# Reshaping a minibinder for an ArsC family protein

A lone cysteine sits in a loop of our target, an ArsC family protein from Pseudomonadota. Around it lies a site rich in lysine, arginine and threonine, which we approach with an 86-residue minibinder. All the structures and outcomes here are computed predictions, and none comes from an experiment.

Target sequence: MITLYGIPNCATVKKARSWLDEHQQAYTFVNFKTDPPDEKLLQQWLDEAGADVLLNRKGTTWRKLSDEEKVAANTLSGAIALMQAHPSVIKRPVLVSQNRVSVGFQAEHYQSLFAFR

Starting binder: NNKSKKEILRDLLVEVVLNPKKFSTKETIEVIIEYLDNVDDLEDDVFEDIGKLLKRAYKTATDEDMKLLKKAIRKLKKKYAKKLAQ

The predicted pose of the binder on its target:
């Protein structure tokens, strides 16, 4: 089962959905602003991808944080709390297939995940 | 100790998002245009924040603001289309 997490109108999410559709991959889409990931799911994403991959430190969401909030995000529990409070800090999309987590969209990486070619 | 122009503009954009009452509708649109003119590759959450600000500006825009607002929208759509094509 393939689950794609993100926000529907983001360019990177649209690219990922188009790739999956074009390659006949069935998936469930979850809007993580309206259906926020729980702590267990965020733990899985952090274990698989790491905080440096998962957190978008270049955007406005990160910039809005206090210095204290930024420092707290250096811990596992702090990163989980941050992503629950501010889901827009999560890089998108997050693709979950079996036990594998892929963050962002790269066509070559998606191709390697679904390779029968 | 000098911030880059991009950092200054991002801080200003964040200030508009957090404290909208401190800025007129025209000032909000001008901040957006300046950011779009100086930052080529926008993060996804930046698109989201600018989109929200433009929706709010549309509700409060005067006739005088509308030409500038339409310019900001065209610039955002162009950046979005470019990111989608990458």
């Amino acid at each position: 089962m393939i689950t794609l997490y993100g926000i529907p109108n983001c360019a990177t999410v649209k690219k990922a959905r188009s790739w999956l559709d074009e390659h006949q991959q069935a998936y469930t889409f979850v809007n993580f602003k309206t259906d926020p990931p729980d702590e267990k799911l965020l733990q899985q994403w952090l274990d698989e991808a790491g905080a440096d991959v998962l957190l978008n430190r270049k955007g406005t969401t990160w910039r809005k944080l206090s210095d204290e909030e930024k420092v707290a995000a250096n811990t596992l529990s702090g990163a989980i709390a941050l992503m629950q409070a501010h889901p827009s800090v999560i890089k998108r999309p997050v693709l979950v297939s079996q036990n594998r987590v892929s963050v962002g969209f790269q066509a070559e990486h998606y191709q390697s995940l679904f390779a029968f070619r | 100790n000098n911030k880059s122009k991009k950092e200054i503009l991002r801080d200003l954009l964040v200030e508009v998002v957090l404290n909208p009452k401190k800025f007129s509708t025209k000032e909000t649109i001008e901040v957006i245009i300046e950011y779009l003119d100086n930052v080529d590759d926008l993060e996804d959450d930046v698109f989201e924040d600018i989109g929200k600000l433009l929706k709010r500006a549309y509700k409060t825009a005067t006739d005088e603001d509308m030409k500038l607002l339409k310019k900001a929208i065209r610039k955002l759509k162009k950046k979005y289309a470019k990111k989608l094509a990458q």

The binder's helix 1 lies against target R63 and K64. An acidic stretch running into helix 3 meets target G59, T60, T61 and R92, while helix 4 covers target A11, beside the cysteine, C10. Each round makes one or more swaps in the current lead, the best design so far.

## Round 1: R10L/V14D/L18K/D49E

Binder R10 hydrogen-bonds to the backbone of target K58 and leans on R63. Binder V14 touches target T60, R63 and K64, L18 rests on K64, and D49 bonds to T60 and pairs with K64.

Predicted binding is far weaker, and no reliable pose emerges. Putting charges into the nonpolar face of helix 1 may be responsible, but the four swaps cannot be separated.

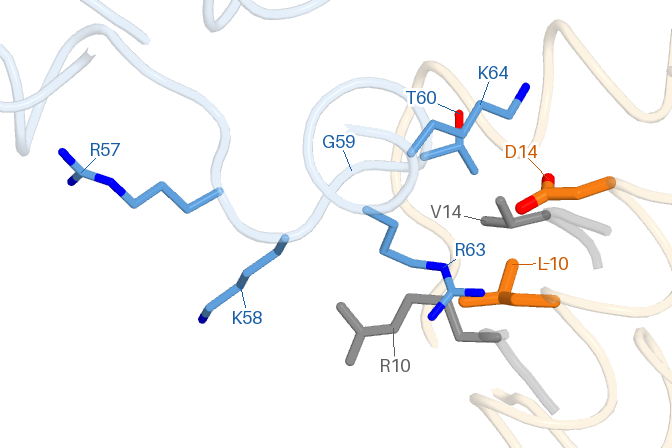
R10L and V14D near target R57 to T60, R63 and K64, with old side chains gray, new ones orange and target residues blue. The close-ups each come from a single predicted structure, whose polar contacts are dashed; a bond that most other predictions lack is treated as absent in the text.

## Round 2: V46T

Binder V46, in helix 3, sits against target G59 and T60. Threonine has a similar shape but carries a hydroxyl.

The variant is predicted to bind more tightly and becomes the current lead. T46 still touches target T60 and now hydrogen-bonds to its backbone and side chain, while binder R10 loses its bond to K58. A small polar residue seems to suit this polar spot.

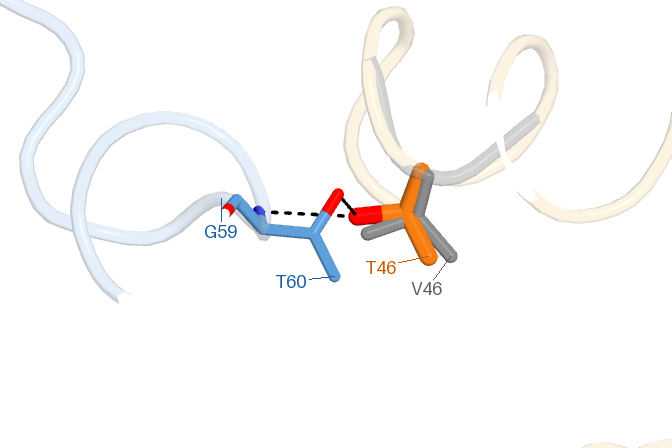
V46T beside target G59 and T60.

## Round 3: D11S/L18V/E43D/D49N

Binder D11 forms a salt bridge with target R63, and L18 touches K64. The binder's loop residue E43 bonds to target N56 and lies along K58 and G59, while D49 engages T60 and K64.

This set is predicted to bind far worse, and it cannot be placed on the target with confidence. Removing acids that pair with a basic surface is a plausible cause, though no swap is isolated.

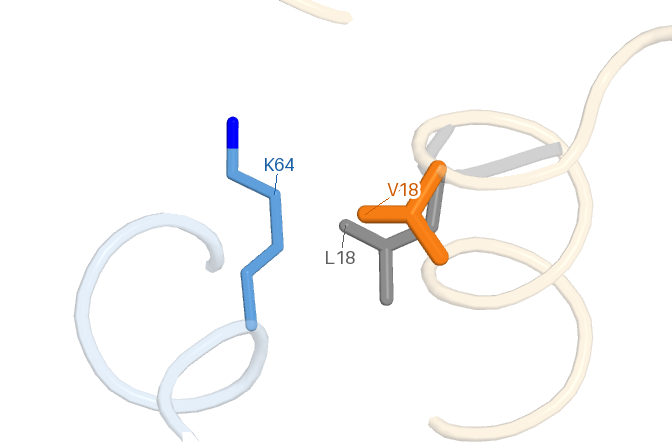
L18V near target K64, with the variant laid onto the earlier pose.

## Round 4: D44R

Binder D44, early in helix 3, nestles against target C10 and R92 and hydrogen-bonds to T12.

Reversing its charge is predicted to be very harmful. The arginine only grazes target N9, and the binder also loses contacts at V14, V17 and E48. A long, positive side chain probably fits poorly so near target R92.

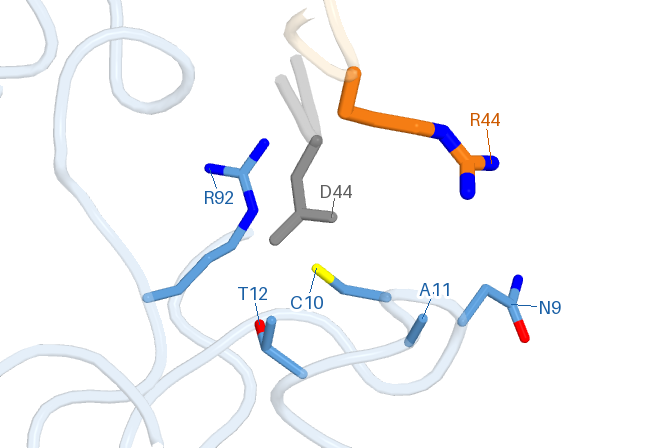
D44R among target N9, C10, A11, T12 and R92.

## Round 5: R10Q/V14W/D49Q/Y80I

Binder R10 lies against target R63, V14 touches T60, R63 and K64, and D49 bonds to T60 and K64. In helix 4, Y80 covers target A11 and hydrogen-bonds to K14 and the N9 backbone.

The result is much weaker predicted binding, with no dependable pose to inspect. Tryptophan may crowd helix 1, and glutamine cannot replace the D49 salt bridge, but neither explanation is tested alone.

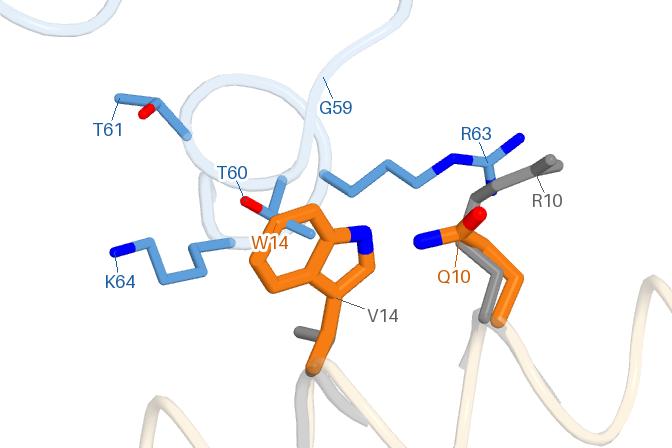
V14W and R10Q near target G59, T60, T61, R63 and K64, with the variant laid onto the earlier pose.

## Round 6: D45L

Binder D45, in helix 3, touches target G59 and hydrogen-bonds to the backbone of T60 and T61, as well as the T61 side chain.

With leucine, the design is predicted to bind more weakly. It adopts a different pose, in which L45 meets target T75. Aspartate likely caps the exposed backbone NH groups at the start of a target helix, which a hydrocarbon cannot do.

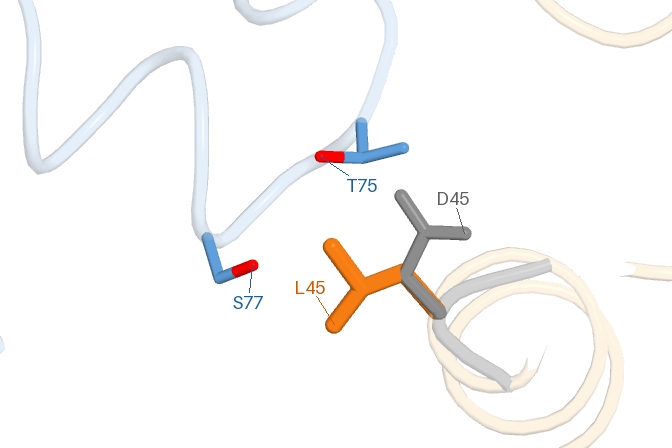
D45L near target T75 and S77, with the old binder laid onto the new pose.

## Round 7: L18V

Binder L18, in helix 1, rests on target K64. This time it is shortened on its own.

The swap is predicted to be harmless but brings no clear gain, so the current lead keeps leucine. Valine still reaches K64, which suggests that either nonpolar side chain will do and that round 3's loss involves its other swaps.

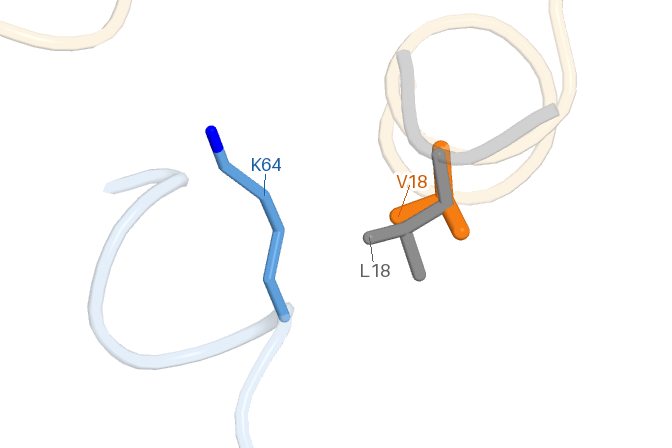
L18V beside target K64.

## Round 8: V14L/E43M/K52R/Q86I

Binder V14 contacts target T60, R63 and K64, and E43 bonds to N56. Binder K52 sits near the similarly charged target K33, while the terminal Q86 bonds through its backbone to target K15.

Together, the swaps are predicted to be very harmful. L14 touches only R63, and M43 stays along K58 and G59 without the N56 bond. R52 lies near another positive residue, target K64, while I86 keeps the backbone bond. Contacts also drop away at binder V17, D44 and E48, so the damage may be spread across the interface.

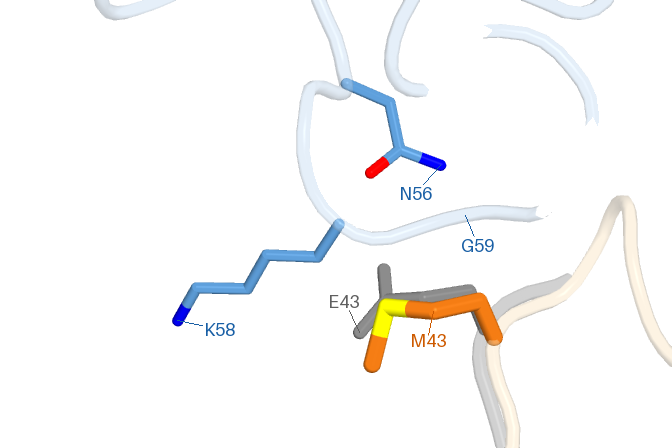
E43M beside target N56, K58 and G59.

## Round 9: D45N

Binder D45, hydrogen-bonded to target T60 and T61, now becomes its neutral look-alike.

Predicted binding is weaker. The pose again changes, leaving N45 against target T75. Since the size is nearly unchanged, the charged carboxylate appears to be what matters.

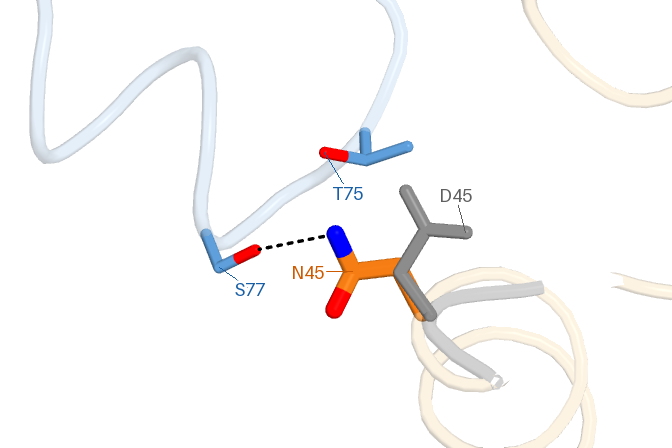
D45N near target T75 and S77, with the old binder laid onto the new pose.

## Round 10: T46F

Binder T46 sits against target T60 and hydrogen-bonds to it. Phenylalanine trades the hydroxyl for a large ring.

This version is predicted to bind much more weakly. The ring reaches target G59, T60 and R63, and binder D45 gains contact with T60. However, the threonine's bonds vanish, along with contacts at binder V17, D44 and E48. The bulk may lever the rest of the interface out of place.

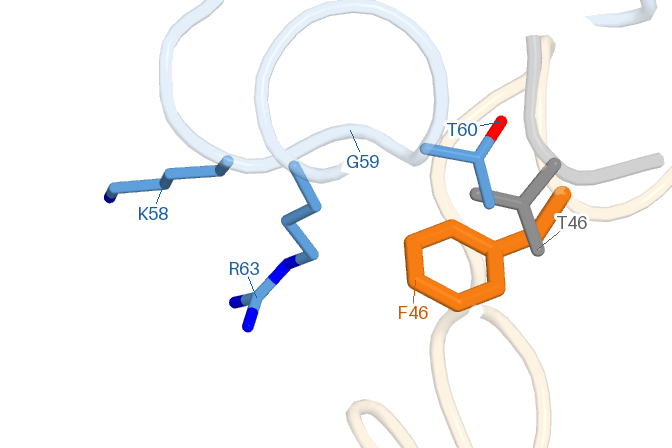
T46F among target K58, G59, T60 and R63.

## Round 11: E43K

From its loop, binder E43 hydrogen-bonds to target N56 and lies along K58 and G59.

The lysine variant is predicted to bind worse. The binder sits differently, and K43 finds no lasting partner. Repulsion from target K58 and loss of the N56 bond are both reasonable explanations.

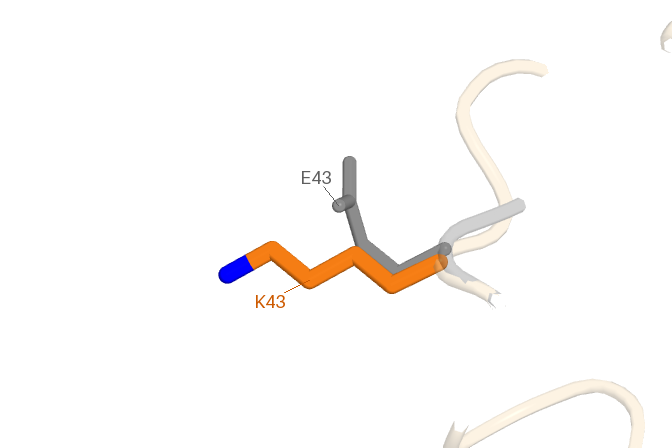
E43K with the old binder laid onto the new pose and no target residue near enough to draw.

## Round 12: E7D

Binder E7, in helix 1, only brushes target R63. Aspartate puts the same charge on a shorter arm.

Predicted binding is essentially unchanged, and the current lead retains E7. D7 does form a salt bridge with R63, but an ion pair at the rim may add little, especially when binder D11 already pairs with that arginine.

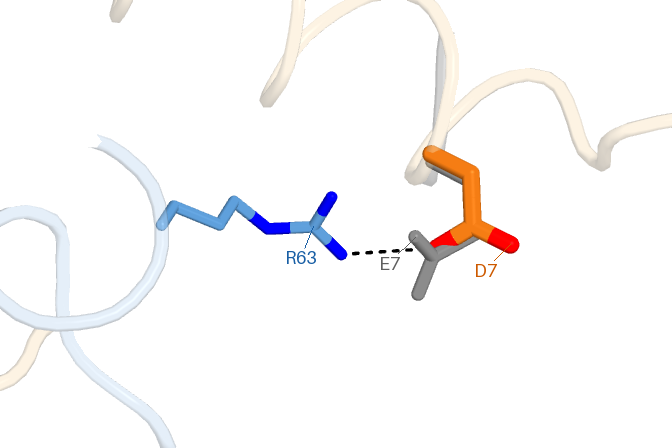
E7D beside target R63.

## Round 13: R10L

Binder R10 leans on target R63, bringing positive charges close together.

Leucine is predicted to be helpful and joins T46 in the current lead. L10 still lies against R63, although binder T46 loses its bond to the T60 side chain. The likely benefit is contact without repulsion. This swap was also part of round 1, so a losing combination can hide a useful change.

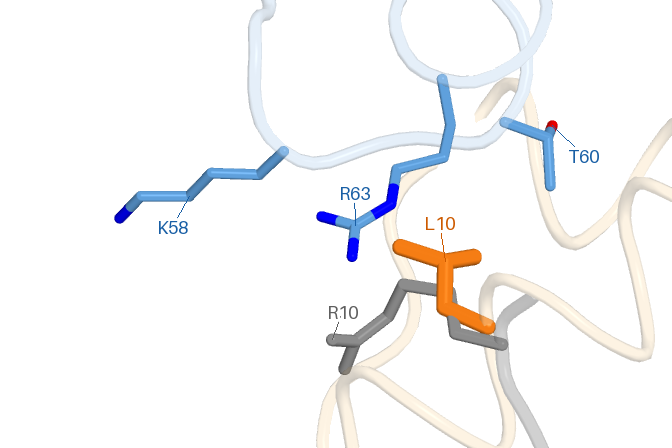
R10L near target K58, T60 and R63.

## Round 14: V14T/Y80L/K83Y/L84Q

Binder V14 touches target T60, R63 and K64. In helix 4, Y80, K83 and L84 all cover target A11. Y80 also bonds to N9 and K14, the K83 backbone bonds to K15, and L84 touches K14.

The variant is predicted to bind far more weakly, and its placement is uncertain. Remodelling so much of helix 4 may spoil the fit around A11, though a polar residue at binder position 14 could contribute.

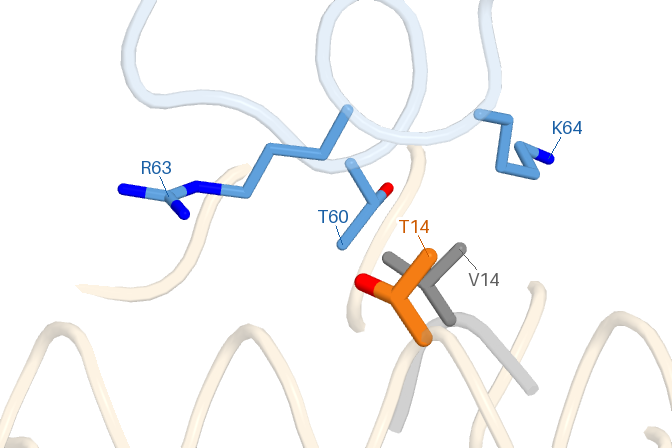
V14T near target T60, R63 and K64.

## Round 15: D45E

Binder D45 rests on target G59 and bonds to T60 and T61. Glutamate keeps the charge and adds one carbon.

That extension is predicted to be very harmful. E45 still bonds to T60 and T61, but binder T46 loses its hold on T60, and D44 leaves target R92. The longer side chain apparently keeps its own bonds at its neighbours' expense.

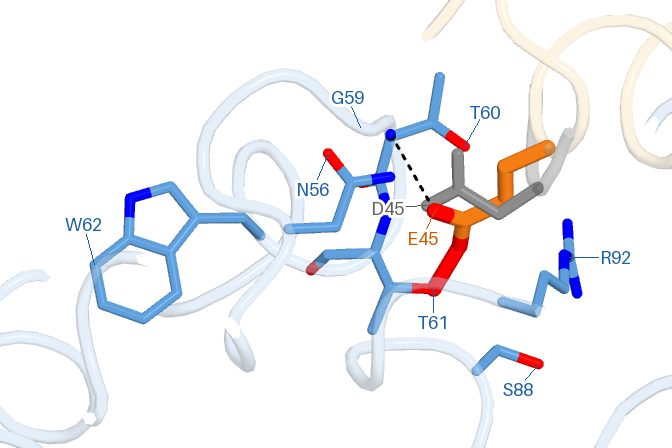
D45E among target N56, G59 to W62, S88 and R92.

## Round 16: V17L/K52E/T62N/Y80F

Binder V17 touches target K64, K52 sits near target K33, and the binder's loop residue T62 has no regular partner. Binder Y80 covers target A11 and bonds to N9 and K14.

Predicted binding is stronger, and all four swaps enter the current lead. L17 spans target T60 and K64, while F80 gives up its hydrogen bonds and lies against C10, A11 and K14. Neither E52 nor N62 makes a persistent contact. Binder T46 regains its bond to the T60 side chain as V14 loses touch with that residue. Better nonpolar packing and less charge repulsion may both help, but no single swap can take the credit.

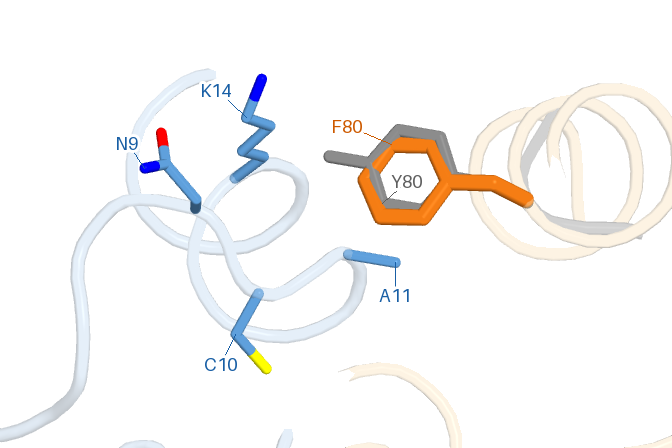
Y80F beside target N9, C10, A11 and K14.

## Round 17: V14F

Binder V14 now rests against target R63 and K64.

With phenylalanine, the design is predicted to bind far worse, so valine stays. The ring touches the same residues, and binder D44 gains contact with target T12. These contacts do not explain the loss.

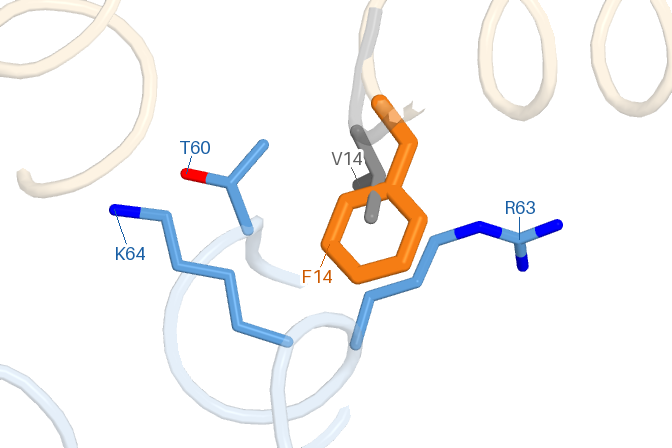
V14F near target T60, R63 and K64.

## The resulting design: R10L/V17L/V46T/K52E/T62N/Y80F

The best design is the one from round 16, which also carries the swaps from rounds 2 and 13. It is predicted to bind far more tightly than the starting binder, and its interface is modelled with confidence.

Final binder: NNKSKKEILLDLLVEVLLNPKKFSTKETIEVIIEYLDNVDDLEDDTFEDIGELLKRAYKTANDEDMKLLKKAIRKLKKKFAKKLAQ

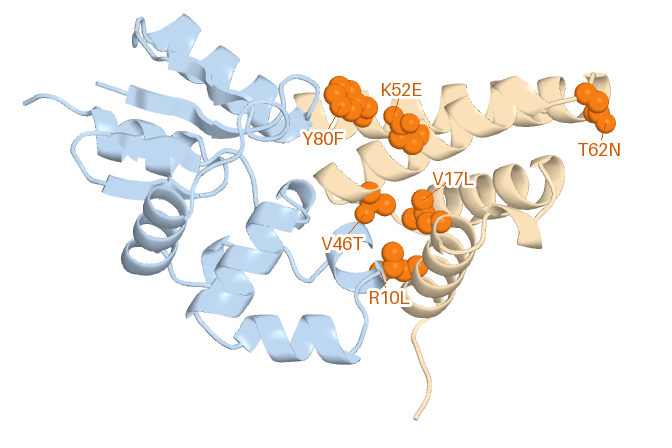
The final complex, with the target pale blue, the binder pale orange and side chains that differ from the start as orange spheres.

## What this target wants

The predictions favor an acidic centre with a precise fit. Binder D45 bonds to target T60 and T61, and leucine, asparagine and glutamate all fall short there. Beside it, they favor a small, hydrogen-bonding threonine at 46, and acids over positive charges at 43 and 44. Binder D11, E48 and D49 form salt bridges with target R63, R92 and K64, respectively, though none is tested alone.

On the flanks, the predictions favor nonpolar side chains. Binder L10, V14, L17 and L18 lie along target R63 and K64, with valine also tolerated at 18. Binder F80 and L84 cover the patch around target A11, although their individual value is less certain.

The changes to avoid, by these predictions, are positive charges facing the target's basic residues, phenylalanine at binder positions 14 or 46, and altering the charge or length of D45.